The target is a bacterial RelE-family toxin, part of a toxin-antitoxin system.

Target sequence: MVNDKWKIEFYKTANDKSSVDEFVDKLDVKVQNKIVEVLGLLTEFGIKLGMPHSKKVTGTPLWELRILGSDNIRIFYITQTGKTFIILHAFQKKKQKTDKKEIKIALDRLLDLKSRNQN

Starting nanobody, numbered sequentially along the chain: QVQLQESGGGLVQPGGSLRLSCAASGFTSRHKAMSWVRQAPGEGREWVSSIPLEDNSGYYDDSVKGRFTIARDNVKNTLYLLMDSLKSDDTAVYYCTTKEIQGWRVPPIIVWGQGTQVTVSS

A model of the two together, with the target as the first chain:
Amino acid sequence: MVNDKWKIEFYKTANDKSSVDEFVDKLDVKVQNKIVEVLGLLTEFGIKLGMPHSKKVTGTPLWELRILGSDNIRIFYITQTGKTFIILHAFQKKKQKTDKKEIKIALDRLLDLKSRNQN
Amino acid sequence: QVQLQESGGGLVQPGGSLRLSCAASGFTSRHKAMSWVRQAPGEGREWVSSIPLEDNSGYYDDSVKGRFTIARDNVKNTLYLLMDSLKSDDTAVYYCTTKEIQGWRVPPIIVWGQGTQVTVSS
């Protein structure tokens, strides 16, 4: 059936602005194509998508999607009901630094989304 | 329009080897990678391996890494999956796939082959 794939949604502020969209728009087209390919894997395989592409962020509800290659692009997302993934944050990881700042950004966006979602 | 035809499946004993082929035609500049996906009886589809068309650096699921090799013949437009050290868990229908990427904000169009059966029996 047409609905056996997962849906992807991007976090937007109350003013309908998407920092994820803006971040990706600034990337080189070759990197954008890599992101599309990996997002396609996420839609096709859903929660079964694992290493090397996806990893749980320990101690949080977040998952980390890894865009393979030398560009070090990472995406934090969550699962939601109705076979939906919400893309919360995208960034370029620099060196082997901890992701605490980026994780906080994603978690703050999740809290914002929940505070506006009264369903 | 993209056409994909797999071949090379068969029955093999554990520890054996097979080479799968996928004859491809109709690619445009919007096709960036090819993949192998498998489906065992009663299971969902499982990603196996991918290779970008712009370079030959293969990527693999952890369960097949070190045993399977993805390769592409650019002259013949043929994708291969070289499978070594086969296990009963590798028994599945293997599909060749590609995605037509329309742009960052547009969902890609996925094309599938008919599949080729691989059976690893003890």
């Amino acid at each position: 059936m047409v609905n056996d794939k997962w849906k992807i949604e991007f976090y937007k502020t109350a003013n309908d602005k998407s920092s994820v969209d803006e971040f990706v728009d600034k990337l080189d087209v070759k990197v954008q194509n890599k992101i599309v390919e990996v997002l396609g894997l996420l839609t096709e395989f859903g929660i079964k998508l694992g290493m090397p592409h996806s990893k749980k962020v320990t101690g949080t509800p977040l998952w980390e999607l890894r865009i393979l290659g030398s560009d070090n692009i990472r995406i934090f997302y969550i699962t939601q009901t109705g076979k939906t993934f919400i893309i919360l944050h995208a960034f370029q990881k620099k060196k082997q630094k901890t992701d605490k700042k980026e994780i906080k950004i994603a978690l703050d966006r999740l809290l914002d989304l929940k505070s506006r979602n009264q369903n | 329009q993209v056409q994909l035809q797999e071949s090379g499946g068969g029955l093999v004993q554990p520890g054996g080897s097979l080479r799968l082929s996928c004859a491809a035609s109709g690619f445009t500049s919007r096709h960036k990678a090819m993949s192998w996906v498998r489906q065992a009886p009663g299971e969902g589809r499982e990603w196996v391996s991918s290779i970008p068309l712009e370079d030959n650096s293969g990527y693999y699921d952890d369960s097949v890494k070190g045993r399977f090799t993805i390769a592409r013949d650019n002259v013949k437009n043929t994708l291969y999956l070289l499978m070594d050290s086969l296990k009963s868990d590798d028994t599945a229908v293997y599909y060749c796939t590609t995605k037509e990427i329309q742009g960052w904000r547009v969902p890609p169009i996925i094309v599938w082959g008919q599949g080729t059966q691989v059976t690893v029996s003890s």

Nothing here was measured: every structure and every outcome is a prediction.

The first variant carried A33D, which put an acid in place of a small alanine in the binder's CDR1. The starting design, the running best at the outset, could not be placed reliably on the target, so the alanine's contacts were unknown. The edit was predicted to make the nanobody bind worse. The variant's placement was uncertain too, leaving no contacts to explain the result.

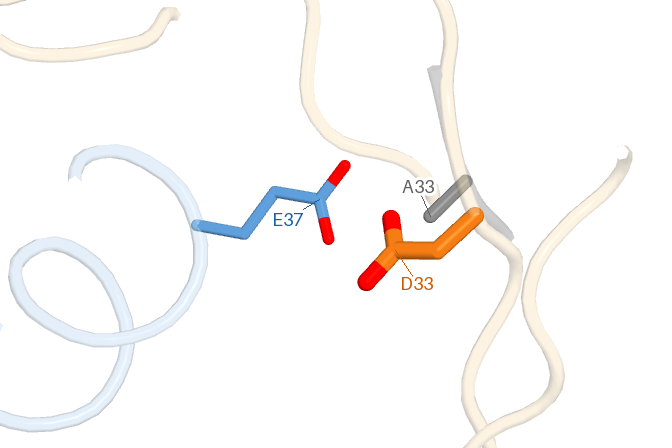
Binder edit A33D and target E37, with the old side chain in gray, the new one in orange and the target residue in blue. The close-ups each come from a single predicted structure, whose polar contacts are dashed; some don't hold up in repeat predictions, and the text doesn't count them.

R105G and P108R removed an arginine from one CDR3 position and installed one at another, replacing a proline. Neither old residue had known partners. With these edits, the binder was predicted to hold the target less firmly. No dependable complex emerged. Gaining a glycine and losing a proline can both loosen a loop, though their effects were not separated.

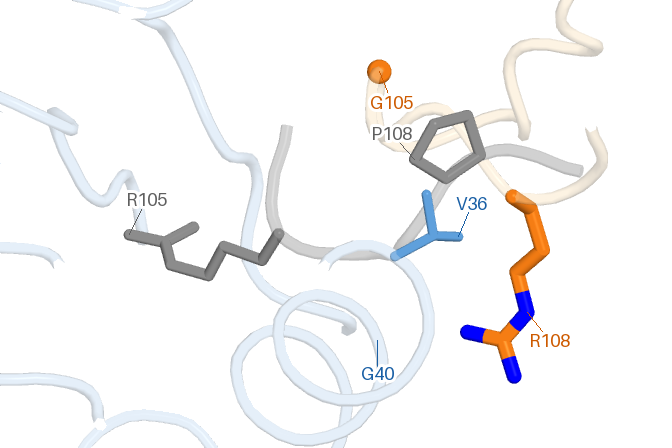
R105G and P108R with target V36 and G40, the old binder laid onto the new pose.

Also in CDR3, R105N traded the arginine for a short, neutral amide, while I110L moved the branch point of a hydrophobic side chain. Compared with the running best, the pair was predicted to reduce affinity. The binding geometry stayed unresolved, and neither edit could be singled out.

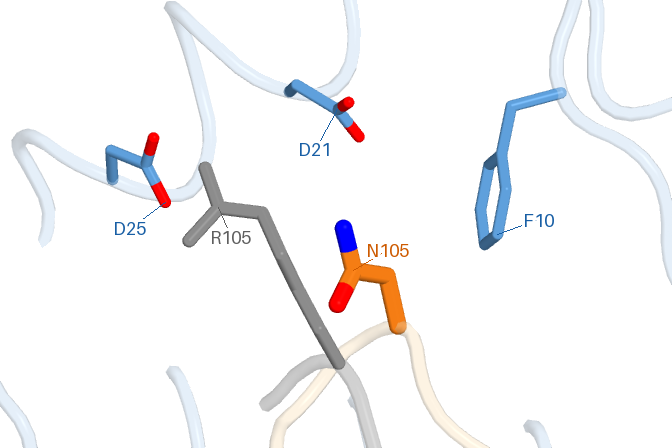
R105N, shown with target F10, D21 and D25.

K99R kept a positive charge in CDR3, and W104T replaced that loop's large aromatic ring with a small polar group. Together they decreased the binder's computed affinity. Losing so much nonpolar surface was a plausible cost, but there was no trustworthy structure to support the idea.

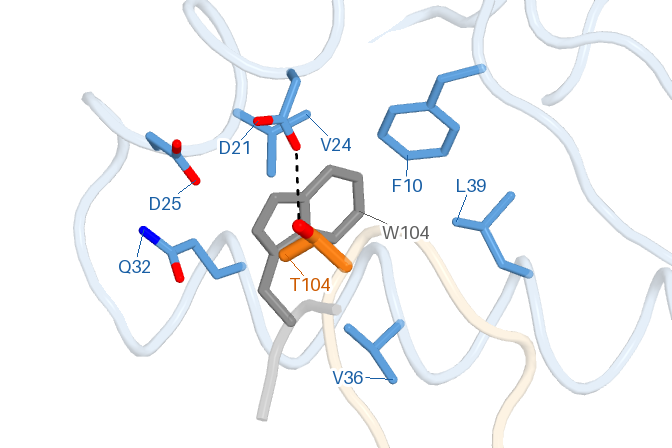
W104T with target residues including F10, D21, V24 and D25.

Y59V in CDR2 and I101V in CDR3 each shrank a side chain to valine. With both introduced, predicted affinity fell. Where the valines sat against the target could not be established.

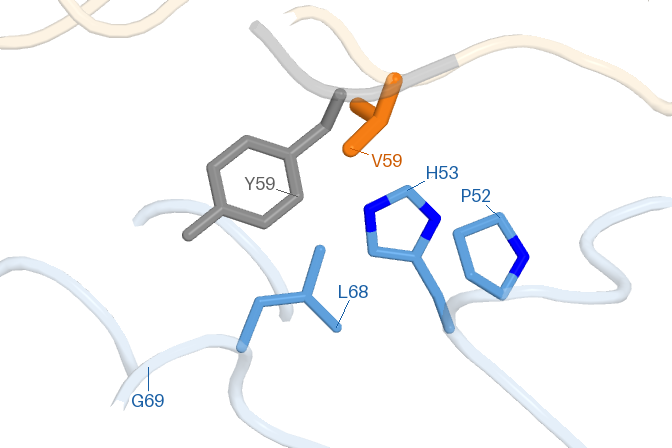
Y59V, shown with target P52, H53, L68 and G69.

A33V added bulk in CDR1, while R105S removed length and charge from CDR3. The combination was expected to make the nanobody bind worse. The model again settled on no clear arrangement, so the cause remained open.

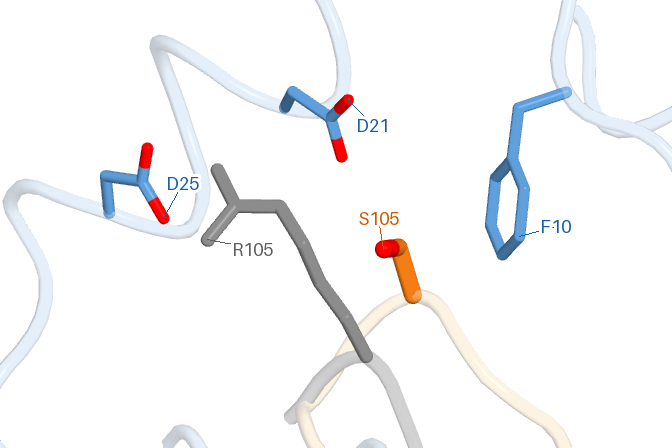
R105S, shown with target F10, D21 and D25.

R105L changed the CDR3 arginine alone, to a hydrophobic leucine. With it, the modelled binder held the target less firmly. Contacts could not be assigned, but this single edit suggested that arginine supplied something leucine lacked, perhaps charge or reach.

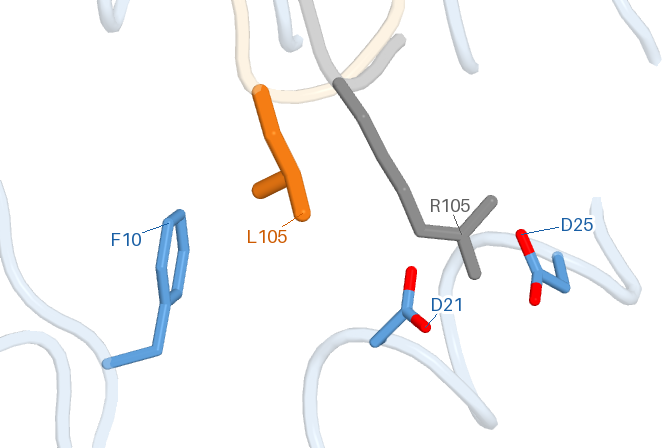
R105L, shown with target F10, D21 and D25.

E54D shortened an acid in CDR2, and R105Y put an aromatic ring in place of the CDR3 arginine. Relative to the running best, they were predicted to reduce affinity. The placement remained doubtful, and the loss could not be divided between the edits.

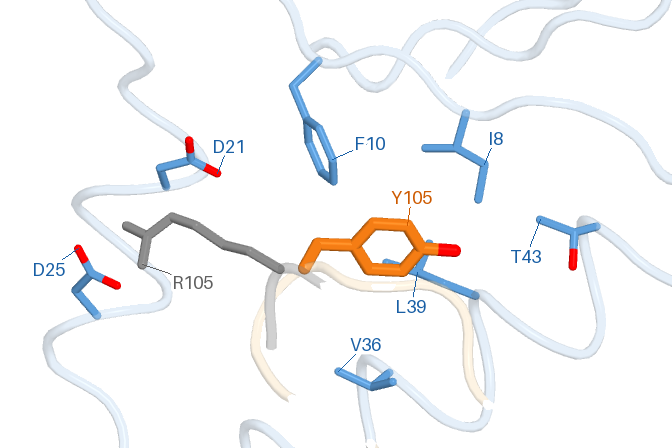
R105Y with target residues including F10, D21 and D25.

W104M exchanged the rigid CDR3 tryptophan for a flexible methionine. This change decreased the binder's predicted affinity. No reliable contacts were available, though the result hinted that being hydrophobic was not enough at this position.

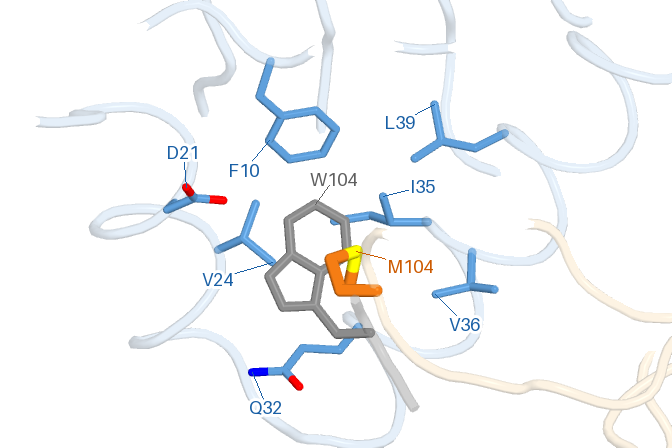
W104M with target residues including F10, D21, V24 and Q32.

R105F placed a nonpolar ring at the CDR3 arginine's position. With it introduced, computed affinity fell, and the starting design remained the running best. The complex was still poorly defined, but phenylalanine, like leucine, had removed a positive charge, a possible common cause.

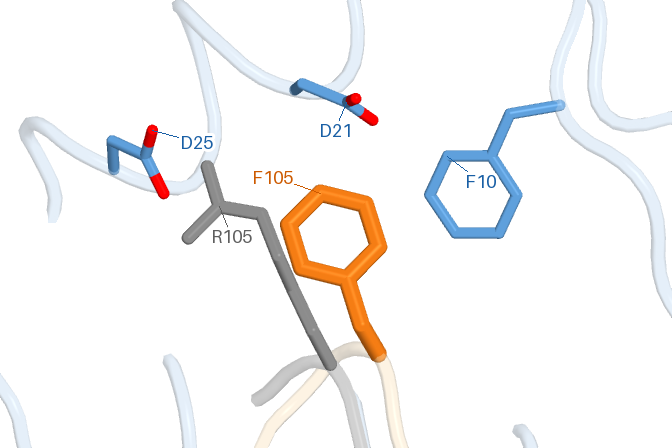
R105F, shown with target F10, D21 and D25.

K32A cut a CDR1 lysine, whose contacts were unknown, back to a methyl group. It was predicted to make the nanobody bind far better, and this variant became the running best. The binder now took a well-defined position, with its A32 resting against target N33. The long, charged lysine had probably been a poor fit where CDR1 needed to approach the target helix closely.

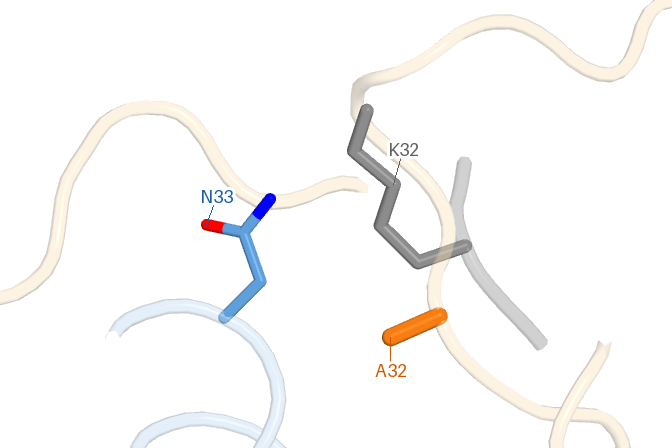
K32A, shown with target N33.

On the K32A background came two CDR3 edits, W104F and I110Q. The tryptophan had lain against target F10, D21, V24, D25 and Q32 and hydrogen-bonded to D25, while the isoleucine had touched target E44. With the pair, the binder was predicted to hold the target far less firmly. F104 kept only F10, D21 and V24, having a smaller ring and no side-chain hydrogen-bond donor, and Q110 merely grazed target K5. Binder V37, W47 and K99 also lost their packing against target F45, P52 and E37, respectively, suggesting that the edits together had shifted the wider interface.

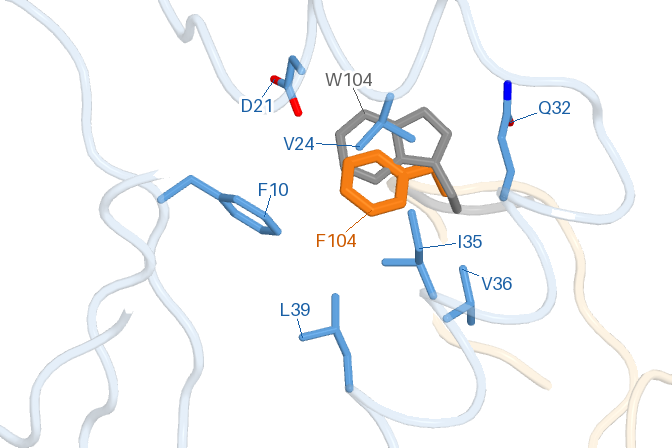
W104F with target residues including F10, D21, V24 and Q32.

R30N replaced a CDR1 arginine that had no consistent target partner, and E54D shortened the CDR2 glutamate that formed a salt bridge with target K30. Compared with the running best, the pair was predicted to enhance affinity, and both edits were carried forward with K32A. Binder N30 brushed target N33, and binder A32 gained contact with target K34. D54 now paired with K34 as well, despite lying near the like-charged target D71. Removing a positive charge near target lysines may have helped, as may the new salt bridge, but neither edit was isolated. E54D had earlier appeared in a losing variant, with a different companion edit and background.

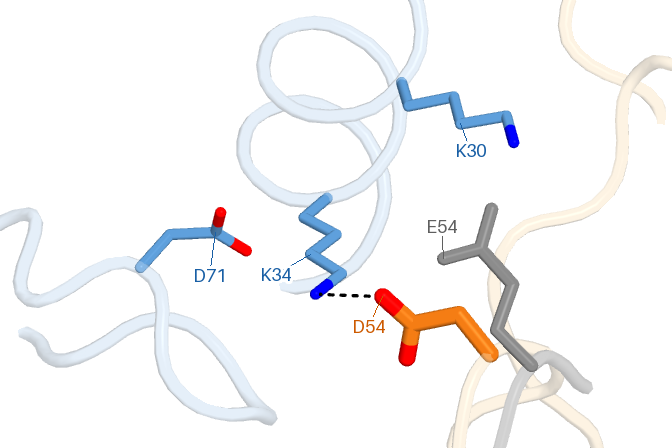
E54D, shown with target K30, K34 and D71.

K99T and W104P altered two CDR3 residues. The lysine had contacted target E37 and G40 and formed salt bridges with E37 and E44, while the tryptophan had covered the patch around target F10 and D25. These changes greatly decreased the binder's predicted affinity. T99 still touched E37 but made no salt bridges, P104 only skimmed target V36, and binder R105 lost its salt bridge to D25. New contacts, binder A32 against E37 and a salt bridge from framework R45 to E44, did not compensate. Losing the tryptophan's broad surface was a likely contributor, in keeping with W104M.

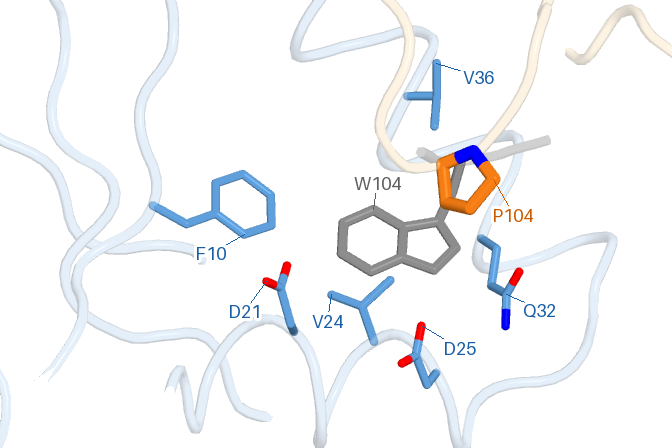
W104P with target residues including F10, D25 and V36.

Y59A removed a CDR2 ring that had leaned on target P52 and L68 and hydrogen-bonded to the backbone of target G69. With it introduced, predicted affinity fell. A59 made only glancing contact with target P52 and H53. Alanine was probably too short to replace either the packing or the hydrogen bond.

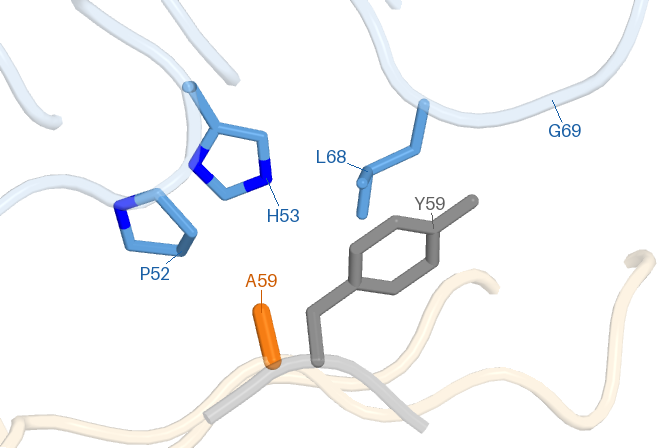
Y59A, shown with target P52, H53, L68 and G69.

Y59F kept that ring but dropped the hydroxyl that reached target G69, and I101P replaced a CDR3 isoleucine seated against target N33 and V36. The edits were predicted to make the nanobody bind far worse. It could no longer be positioned with confidence. Proline may have distorted CDR3, and the missing hydroxyl may have added to the cost, but their shares were unknown.

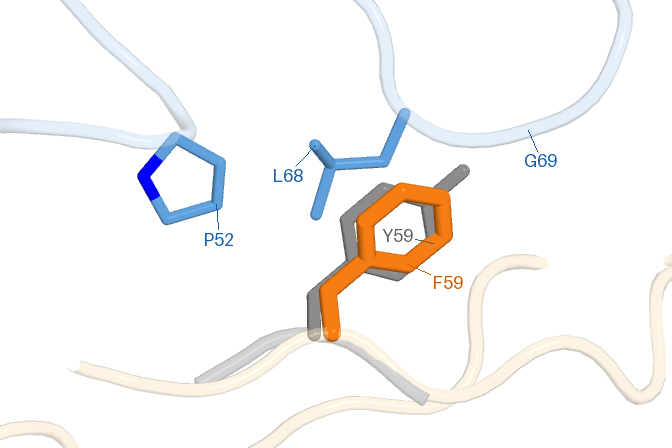
Y59F, shown with target P52, L68 and G69.

N56G changed a CDR2 residue with no lasting target contact, while K99I removed the CDR3 charge that paired with target E37 and E44. With both, the modelled binder held the target about as firmly, and the running best stayed as it was. G56 likewise found no regular partner, and I99 kept the packing against target E37 and G40 without the salt bridges. Binder R45 gained a salt bridge to E44, and binder P108 reached G40. The retained packing and new contacts may have offset the lost charge.

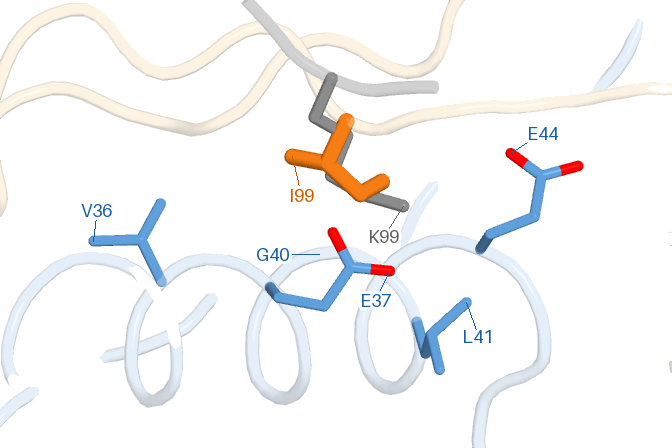
K99I with target residues including E37, G40 and E44.

N30S shortened the CDR1 residue that lightly touched target N33, and I101L reshaped the CDR3 side chain lying against target N33 and V36. Compared with the running best, they were predicted to reduce affinity sharply. S30 had no stable contact, L101 kept N33 but lost V36, and binder A32 came away from target N33 and K34. This stretch of helix seemed to demand a precise fit, although either edit could have disturbed it.

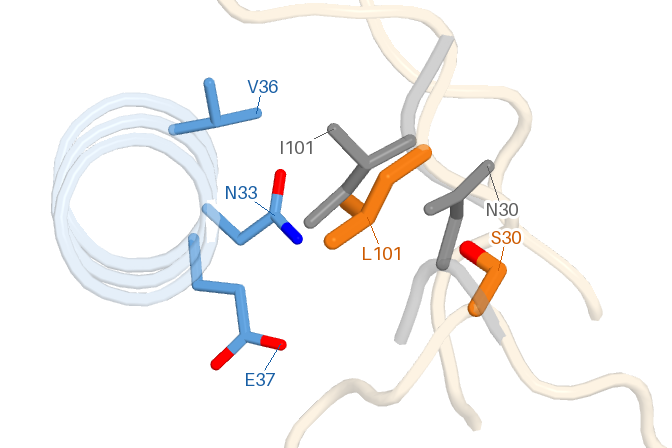
I101L and N30S, shown with target N33, V36 and E37.

The best design overall carried R30N, K32A and E54D, and was predicted to bind far better than the start, with a confidently modelled interface.

Its sequence: QVQLQESGGGLVQPGGSLRLSCAASGFTSNHAAMSWVRQAPGEGREWVSSIPLDDNSGYYDDSVKGRFTIARDNVKNTLYLLMDSLKSDDTAVYYCTTKEIQGWRVPPIIVWGQGTQVTVSS

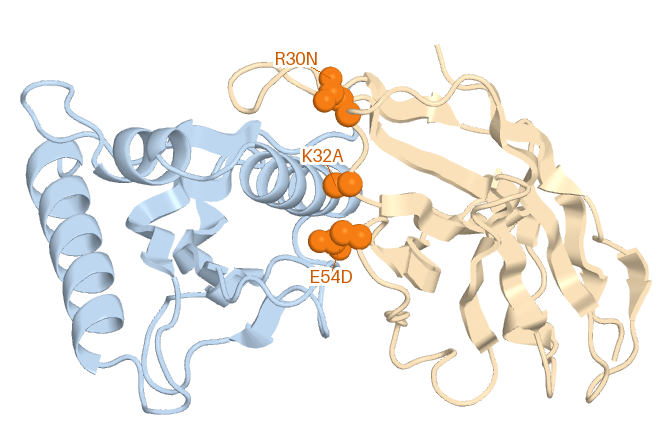
The whole final complex, with the target in pale blue, the binder in pale orange and side chains that differ from the start as orange spheres.

For this target, the predictions favored a CDR3 with tryptophan at 104, spanning target F10, D21, V24, D25 and Q32 and hydrogen-bonding to D25, beside arginine at 105, pairing with target D21 and D25. Every variant that replaced either fared worse, including those with single edits. Isoleucine at 101, against target N33 and V36, and at 110, against target E44, also looked worth keeping, though both were changed only in pairs. Binder position 99 packed against target E37 and G40 as either lysine or isoleucine, so its charge appeared negotiable.

In CDR1, the predictions favored alanine at 32, close against target N33 and K34, and at 33, where an aspartate would face target E37. In CDR2, they favored tyrosine at 59, with its ring on target P52 and L68 and its hydroxyl at the G69 backbone. Binder N30 and D54 were preferred as a pair, the acid meeting target K34. Framework V37 and W47 added hydrophobic contact around target F45 but were never varied. The choices to avoid, as modelled, were lysine at binder position 32, an acid at 33, a small residue at 59, anything smaller than tryptophan at 104 and a neutral side chain at 105.